The target is the putative diguanylate cyclase DgcQ from Comamonas thiooxydans.

Target sequence: MSVLACDIDHFKRINDAWGHERGDMVLQLVSSTLKNNLREHDLVARLGGEEFVLLLADITLREAELIAQRIQRDLGSKNTVLPTGPKLTMSFGISSITKPSQFEQAMKEADQLLYQAKNAGRDRVHVSGVFYPDISVDIHQQWNRPAI

Starting binder sequence: SSSLAEQQRKLRKIVLKIPDPDFAEEMARKLEKMLEEYNKSEESKVAEIAGLFLLAYLAKRRGKEEELEELEEFGEEIGAEEFLKYVRRIMRQ

Backbone model:
């Protein structure tokens, strides 16, 4: 099982610039996009205003990374809510569970990876077991790497 | 002991307390199915039980101590020992 912790990038700025009605439309678009990428045994929960967690059944870390990247593409292509604003993106942290006893640790690790992804420039996926040598490294380095 | 239908009804009642009703209904349906499989098997798959852990995590994060107590009682009723260890640990945090 894979755990995906994710956040809507710059959600406060969206609310500040476009108002809470538009922010709610963004939340609805994100929620539907997440749900459209889930299978029957997968779970999604909203943890807070702009935070979500996905539990992906029988999915490897690599497969979970591909799913997160598909969600990012879907958000970019379906963003009719902010037609003149910045790109709507999300950041992801991905960990794994092989035993029920690992749940708390896996949640903490996914959150830590999400925090690193946000500090590295947002609009990206960080995965357990991958070393990220400089979290302040710009987007150009990520553009030159496969998403896996 | 309680019947599967009674267990499913209790679990649905707890799940529907989650904010965001679209996610709550989908989770309720999936966890009702999980209980059916749990009662048929001596072994639980991580995927089948992970939803209970997520419910407890959400309840703790929202400061819902009464929901954690309900989840503890539920875990005792169905004999979910690893889930009980988790719930009891986070209740003391």
């Amino acid at each position: 099982m894979s755990v995906l912790a994710c956040d809507i990038d710059h959600f406060k700025r969206i609310n500040d610039a476009w108002g809470h009605e538009r922010g709610d439309m963004v939340l609805q678009l994100v929620s539907s996009t997440l749900k459209n990428n889930l299978r029957e045994h997968d779970l999604v929960a909203r943890l807070g205003g702009e935070e979500f967690v996905l539990l992906l059944a029988d999915i490897t870390l690599r497969e979970a990374e591909l799913i997160a990247q598909r969600i990012q593409r879907d958000l970019g292509s379906k963003n009719t809510v902010l037609p003149t604003g910045p790109k709507l993106t999300m950041s992801f942290g991905i960990s794994s569970i092989t035993k029920p006893s690992q749940f708390e640790q896996a949640m903490k690790e996914a959150d830590q990876l999400l925090y690193q992804a946000k500090n590295a420039g947002r609009d990206r996926v960080h995965v357990s077991g991958v070393f990220y040598p400089d979290i302040s490294v710009d987007i150009h380095q990520q553009w030159n790497r496969p998403a896996i | 002991s309680s019947s599967l239908a009674e267990q499913q009804r209790k679990l649905r009642k707890i799940v529907l307390k989650i904010p965001d009703p679209d996610f709550a209904e989908e989770m309720a349906r999936k966890l009702e199915k999980m209980l059916e499989e749990y009662n048929k098997s001596e072994e639980s798959k991580v995927a089948e039980i992970a939803g209970l852990f997520l419910l407890a995590y959400l309840a703790k994060r929202r400061g819902k101590e009464e929901e954690l107590e309900e989840l503890e009682e539920f875990g005792e009723e169905i004999g979910a020992e690893e889930f009980l260890k988790y719930v009891r640990r986070i209740m003391r945090q």

All structures and binding effects described here were computed, not measured.

## Design 1: L58F

In the starting binder, our first baseline, Leu58 lay against the target's Ala45 and Leu47. The L58F variant was predicted to bind worse and was dropped. Phenylalanine kept both contacts and added target Arg46, so the contacts alone did not explain the loss.

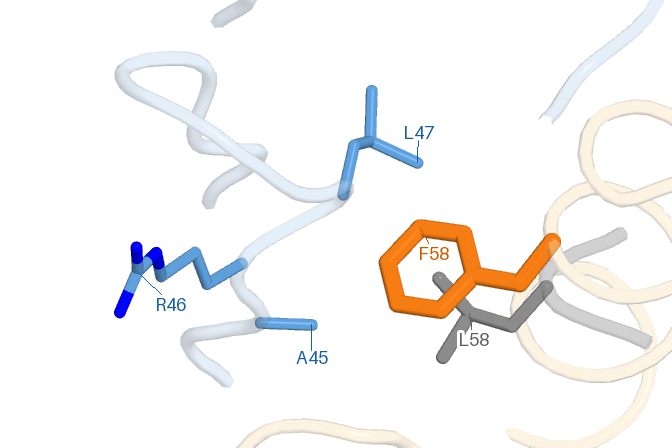
L58F beside target Ala45, Arg46 and Leu47, with the old side chain gray, the new one orange and target residues blue. Here and below, any dashes link polar atoms that lie close in one sampled model; a bond that most other predictions lack is treated as absent in the text.

## Design 2: L54W

Binder Leu54, on helix 3, rested on the target's strand residues Ala45 and Leu55. Following L54W, the complex showed impaired predicted binding. Tryptophan also reached target Leu43, Val44, Val53 and Phe103, but binder Val46 lost Met1, Ile97 and Lys99 of the target. The bulky ring may have nudged the helix out of place.

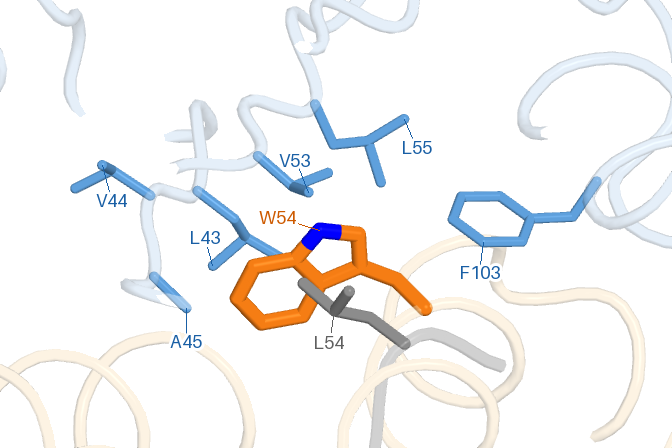
L54W with target Leu43, Val44, Ala45, Val53, Leu55 and Phe103.

## Design 3: E26Q+G51L

Binder Glu26 grazed the target's Lys35, and binder Gly51 grazed its Leu43. When E26Q+G51L was modeled, the complex was strongly destabilized. Both new side chains leaned on target Leu43, while binder Phe23 lost the target's Ser31, Lys35 and Arg46. Crowding was a plausible cause, though neither mutation could be singled out.

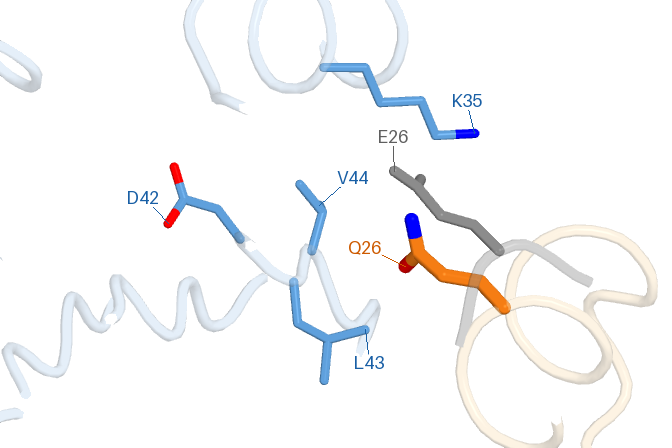
E26Q with target Lys35, Asp42, Leu43 and Val44.

## Design 4: L54H

This mutation replaced binder Leu54, which touched target Ala45 and Leu55, with histidine. The variant was predicted to bind far worse. It could not be placed reliably on the target, probably because a polar ring suited this greasy patch poorly.

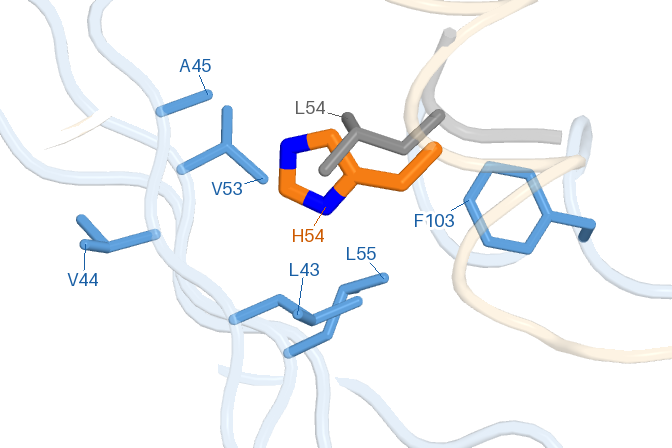
L54H with target Leu43, Val44, Ala45, Val53, Leu55 and Phe103.

## Design 5: Y57P

Binder Tyr57 nestled against the target's Leu47, Phe103 and Met107. Following Y57P, predicted binding was severely impaired. No convincing arrangement of the complex emerged. Proline removed the whole tyrosine side chain and, lacking a backbone NH, may also have distorted helix 3.

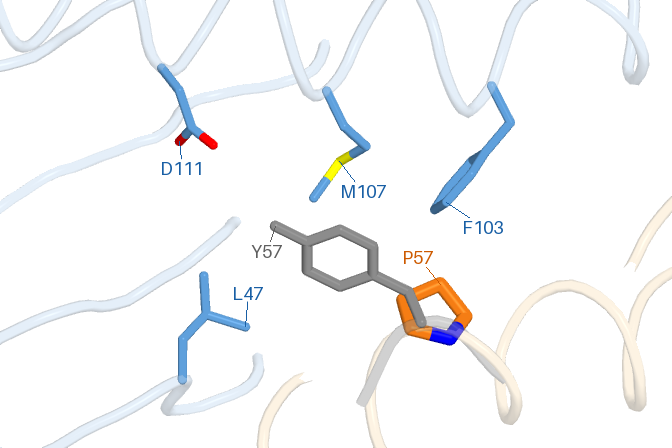
Y57P laid onto the baseline's pose, with target Leu47, Phe103, Met107 and Asp111.

## Design 6: R89L

Binder Arg89, on helix 5, formed a salt bridge with the target's Glu104. When R89L was modeled, the complex was destabilized. Leucine found no lasting partner. Binder Tyr86 gained a hydrogen bond to that glutamate, but this apparently did not make up for the missing charge pair.

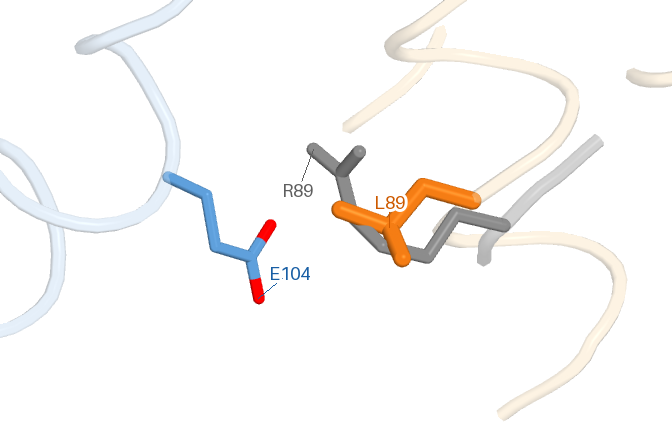
R89L beside target Glu104.

## Design 7: K30M

Binder Lys30, on helix 2, hydrogen-bonded to the backbone of target Asp42 and lay along target Leu43. The K30M variant was expected to bind much more weakly. Methionine touched both residues but could not donate the hydrogen bond, suggesting that lysine's charged tip mattered at this target loop.

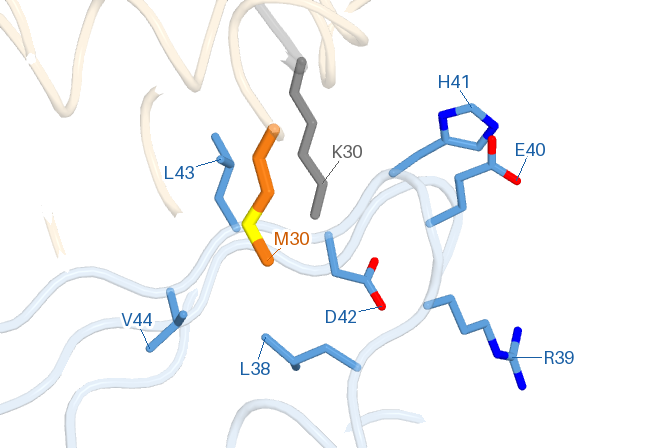
K30M beside the target stretch from Leu38 to Val44.

## Design 8: R61Q

Binder Arg61 lay across target Leu47 and made a salt bridge with target Glu51. Following R61Q, computed binding fell sharply. Glutamine held neither contact, presumably being too short and lacking the charge to stand in for arginine.

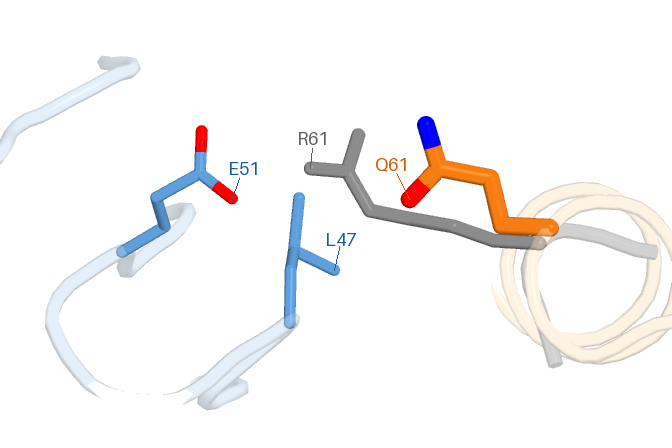
R61Q with target Leu47 and Glu51.

## Design 9: L58S+R89M

Binder Leu58 covered target Ala45 and Leu47, while binder Arg89 paired with target Glu104. Modeling L58S+R89M gave a less stable complex, so the starting binder remained the baseline. Serine traded hydrophobic packing for a hydrogen bond to the backbone of target Arg46, and methionine touched Glu104 without a salt bridge. Either trade could have been responsible.

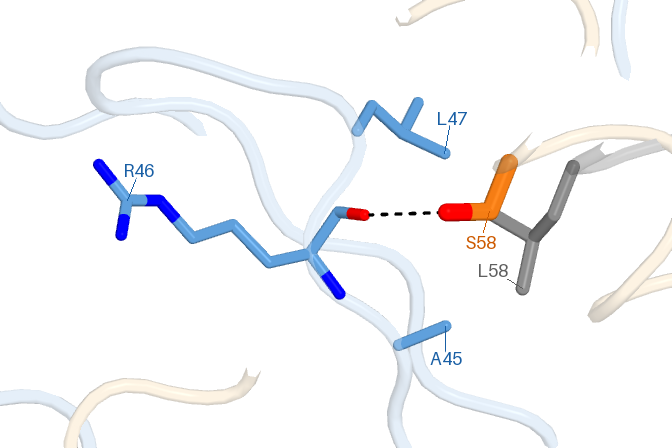
L58S with target Ala45, Arg46 and Leu47.

## Design 10: Y57F

This mutation removed only the hydroxyl from binder Tyr57, the neighbor of target Leu47, Phe103 and Met107. The Y57F variant was predicted to bind far worse, with no dependable binding position. The baseline's contacts offered no explanation, since they showed no hydrogen bond from that hydroxyl to the target.

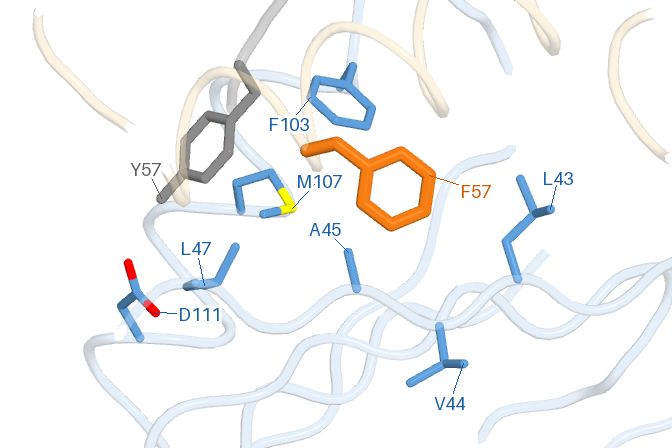
Y57F laid onto the baseline's pose, with target residues including Leu47, Phe103, Met107 and Asp111.

## Design 11: R89K

Here lysine replaced binder Arg89, the salt-bridge partner of target Glu104. Following R89K, the complex showed improved predicted binding, and this design became the baseline. Lysine kept the bridge, while binder Leu54 gained target Phe103 and binder Val46 lost target Met1. Positive charge seemed useful here, but why lysine surpassed arginine was unclear.

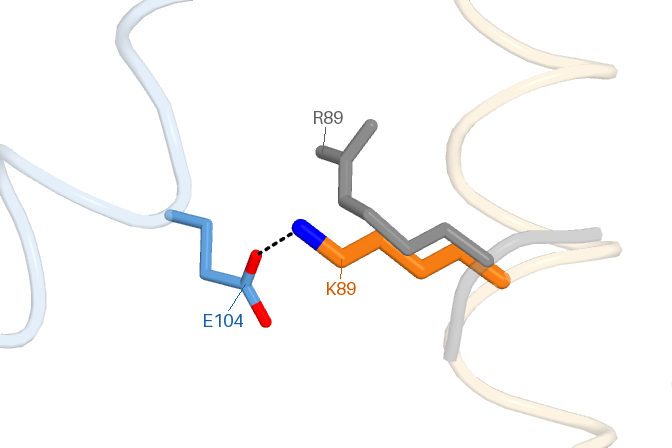
R89K beside target Glu104.

## Design 12: V46N+I49E

On the R89K baseline, binder Val46 only brushed the target's Thr98 and Pro100, and binder Ile49 sat against that proline. When V46N+I49E was modeled, the complex was stabilized, and both mutations joined R89K in the baseline. Both new side chains packed against target Pro100, as did binder Ala50, and binder Phe53 reached target Ser101. Helix 3 may have settled more snugly, though the credit could not be divided between the mutations.

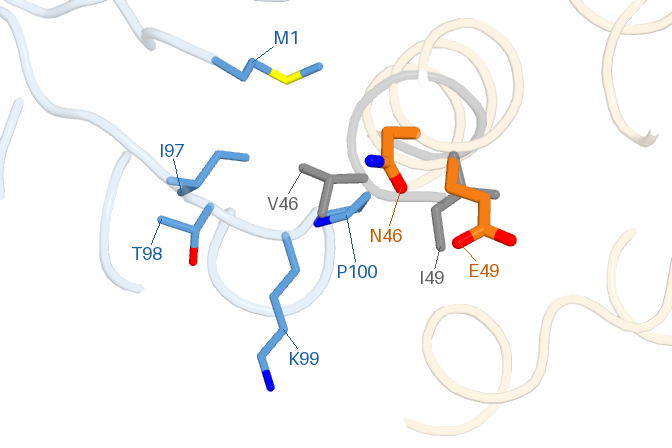
V46N+I49E with target Met1, Ile97, Thr98, Lys99 and Pro100.

## Design 13: E26K

In the new baseline, binder Glu26 still made only glancing contact with target Lys35. The E26K variant was predicted to bind far worse. Lysine merely skimmed target Arg39, Glu40, Asp42 and Leu43, while binder Asp20, Asp22 and Phe23 each lost a contact. Reversing the charge near the target's Lys35 may have unsettled that binder loop.

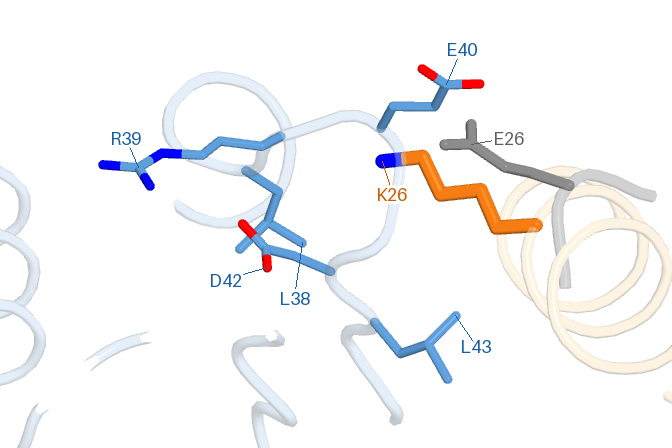
E26K with the old binder laid onto the new pose, beside target Leu38, Arg39, Glu40, Asp42 and Leu43.

## Design 14: L54W+L58W

Binder Leu54 now touched target Val53, Leu55 and Phe103, and binder Leu58 touched target Leu47. Following L54W+L58W, modeled binding was badly impaired. Both tryptophans met Leu47, but the binder shifted, and its Asp20, Asp22 and Lys30 lost contacts. Two large rings a helical turn apart were probably more than this surface could accommodate.

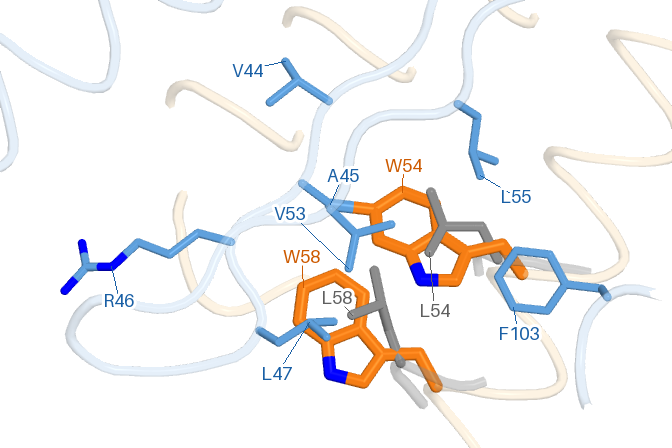
L54W+L58W with target residues including Ala45, Leu47, Val53, Leu55 and Phe103.

## Design 15: E26Q

This mutation neutralized binder Glu26, at the fringe of target Lys35. When E26Q was modeled alone, the complex was destabilized. Glutamine settled against Lys35, but binder Asp22 lost its backbone hydrogen bond to that residue. Together with E26K, this suggested that negative charge helped here even without close contact.

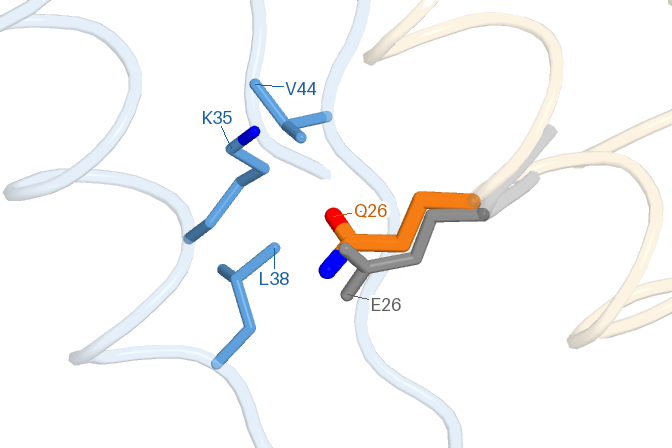
E26Q with target Lys35, Leu38 and Val44.

## Design 16: E49T

Binder Glu49 rested against the target's Pro100. The E49T variant was predicted to bind worse, leaving the baseline unchanged. Threonine scarcely reached the proline, and binder Met34 lost target His41 and Leu43. Since both isoleucine and glutamate had packed on Pro100, the shorter side chain was a likely cause.

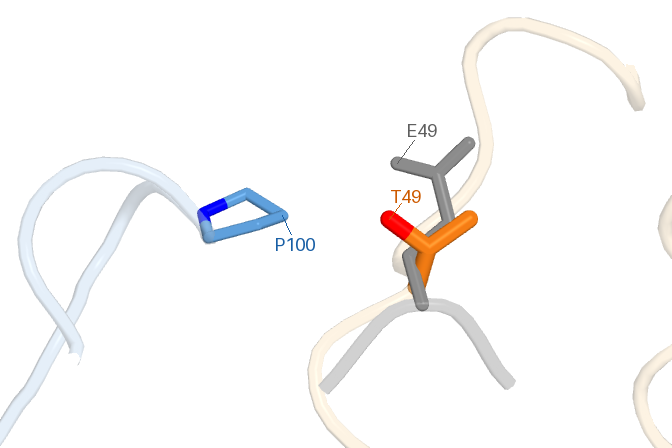
E49T beside target Pro100.

## What the predictions favored

The best binder was design 12, carrying V46N+I49E+R89K, and it was predicted to bind far better than the start, with a confidently modeled interface.

Final binder sequence: SSSLAEQQRKLRKIVLKIPDPDFAEEMARKLEKMLEEYNKSEESKNAEEAGLFLLAYLAKRRGKEEELEELEEFGEEIGAEEFLKYVRKIMRQ

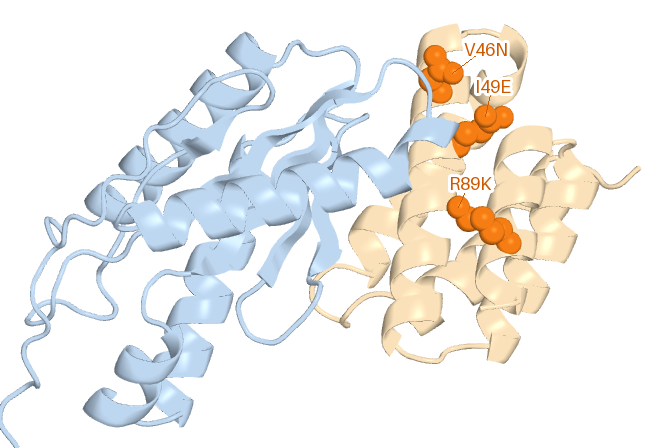
The final complex, with the target pale blue, the binder pale orange and side chains that differ from the start as orange spheres.

The predictions favored a hydrophobic center on helix 3: binder Leu54 against target Val53, Leu55 and Phe103, Leu58 against target Leu47, and tyrosine specifically at 57, against target Leu47, Phe103 and Met107. Binder Phe23 and Phe53 added broad aromatic contacts, though neither was mutated.

Around that center, the models preferred positive side chains: binder Lys30 for the backbone of the target's Arg39 and Asp42, Arg61 for its Glu51, and Lys89 for its Glu104. They also favored glutamate at binder position 26, near target Lys35, and the Asn46 and Glu49 pair against target Pro100.

The changes to avoid, on these predictions, were rings at binder positions 54 and 58, proline or phenylalanine at 57, threonine at 49, and loss of the charge at 26, 30, 61 or 89. Touching more of the target did not by itself improve predicted binding.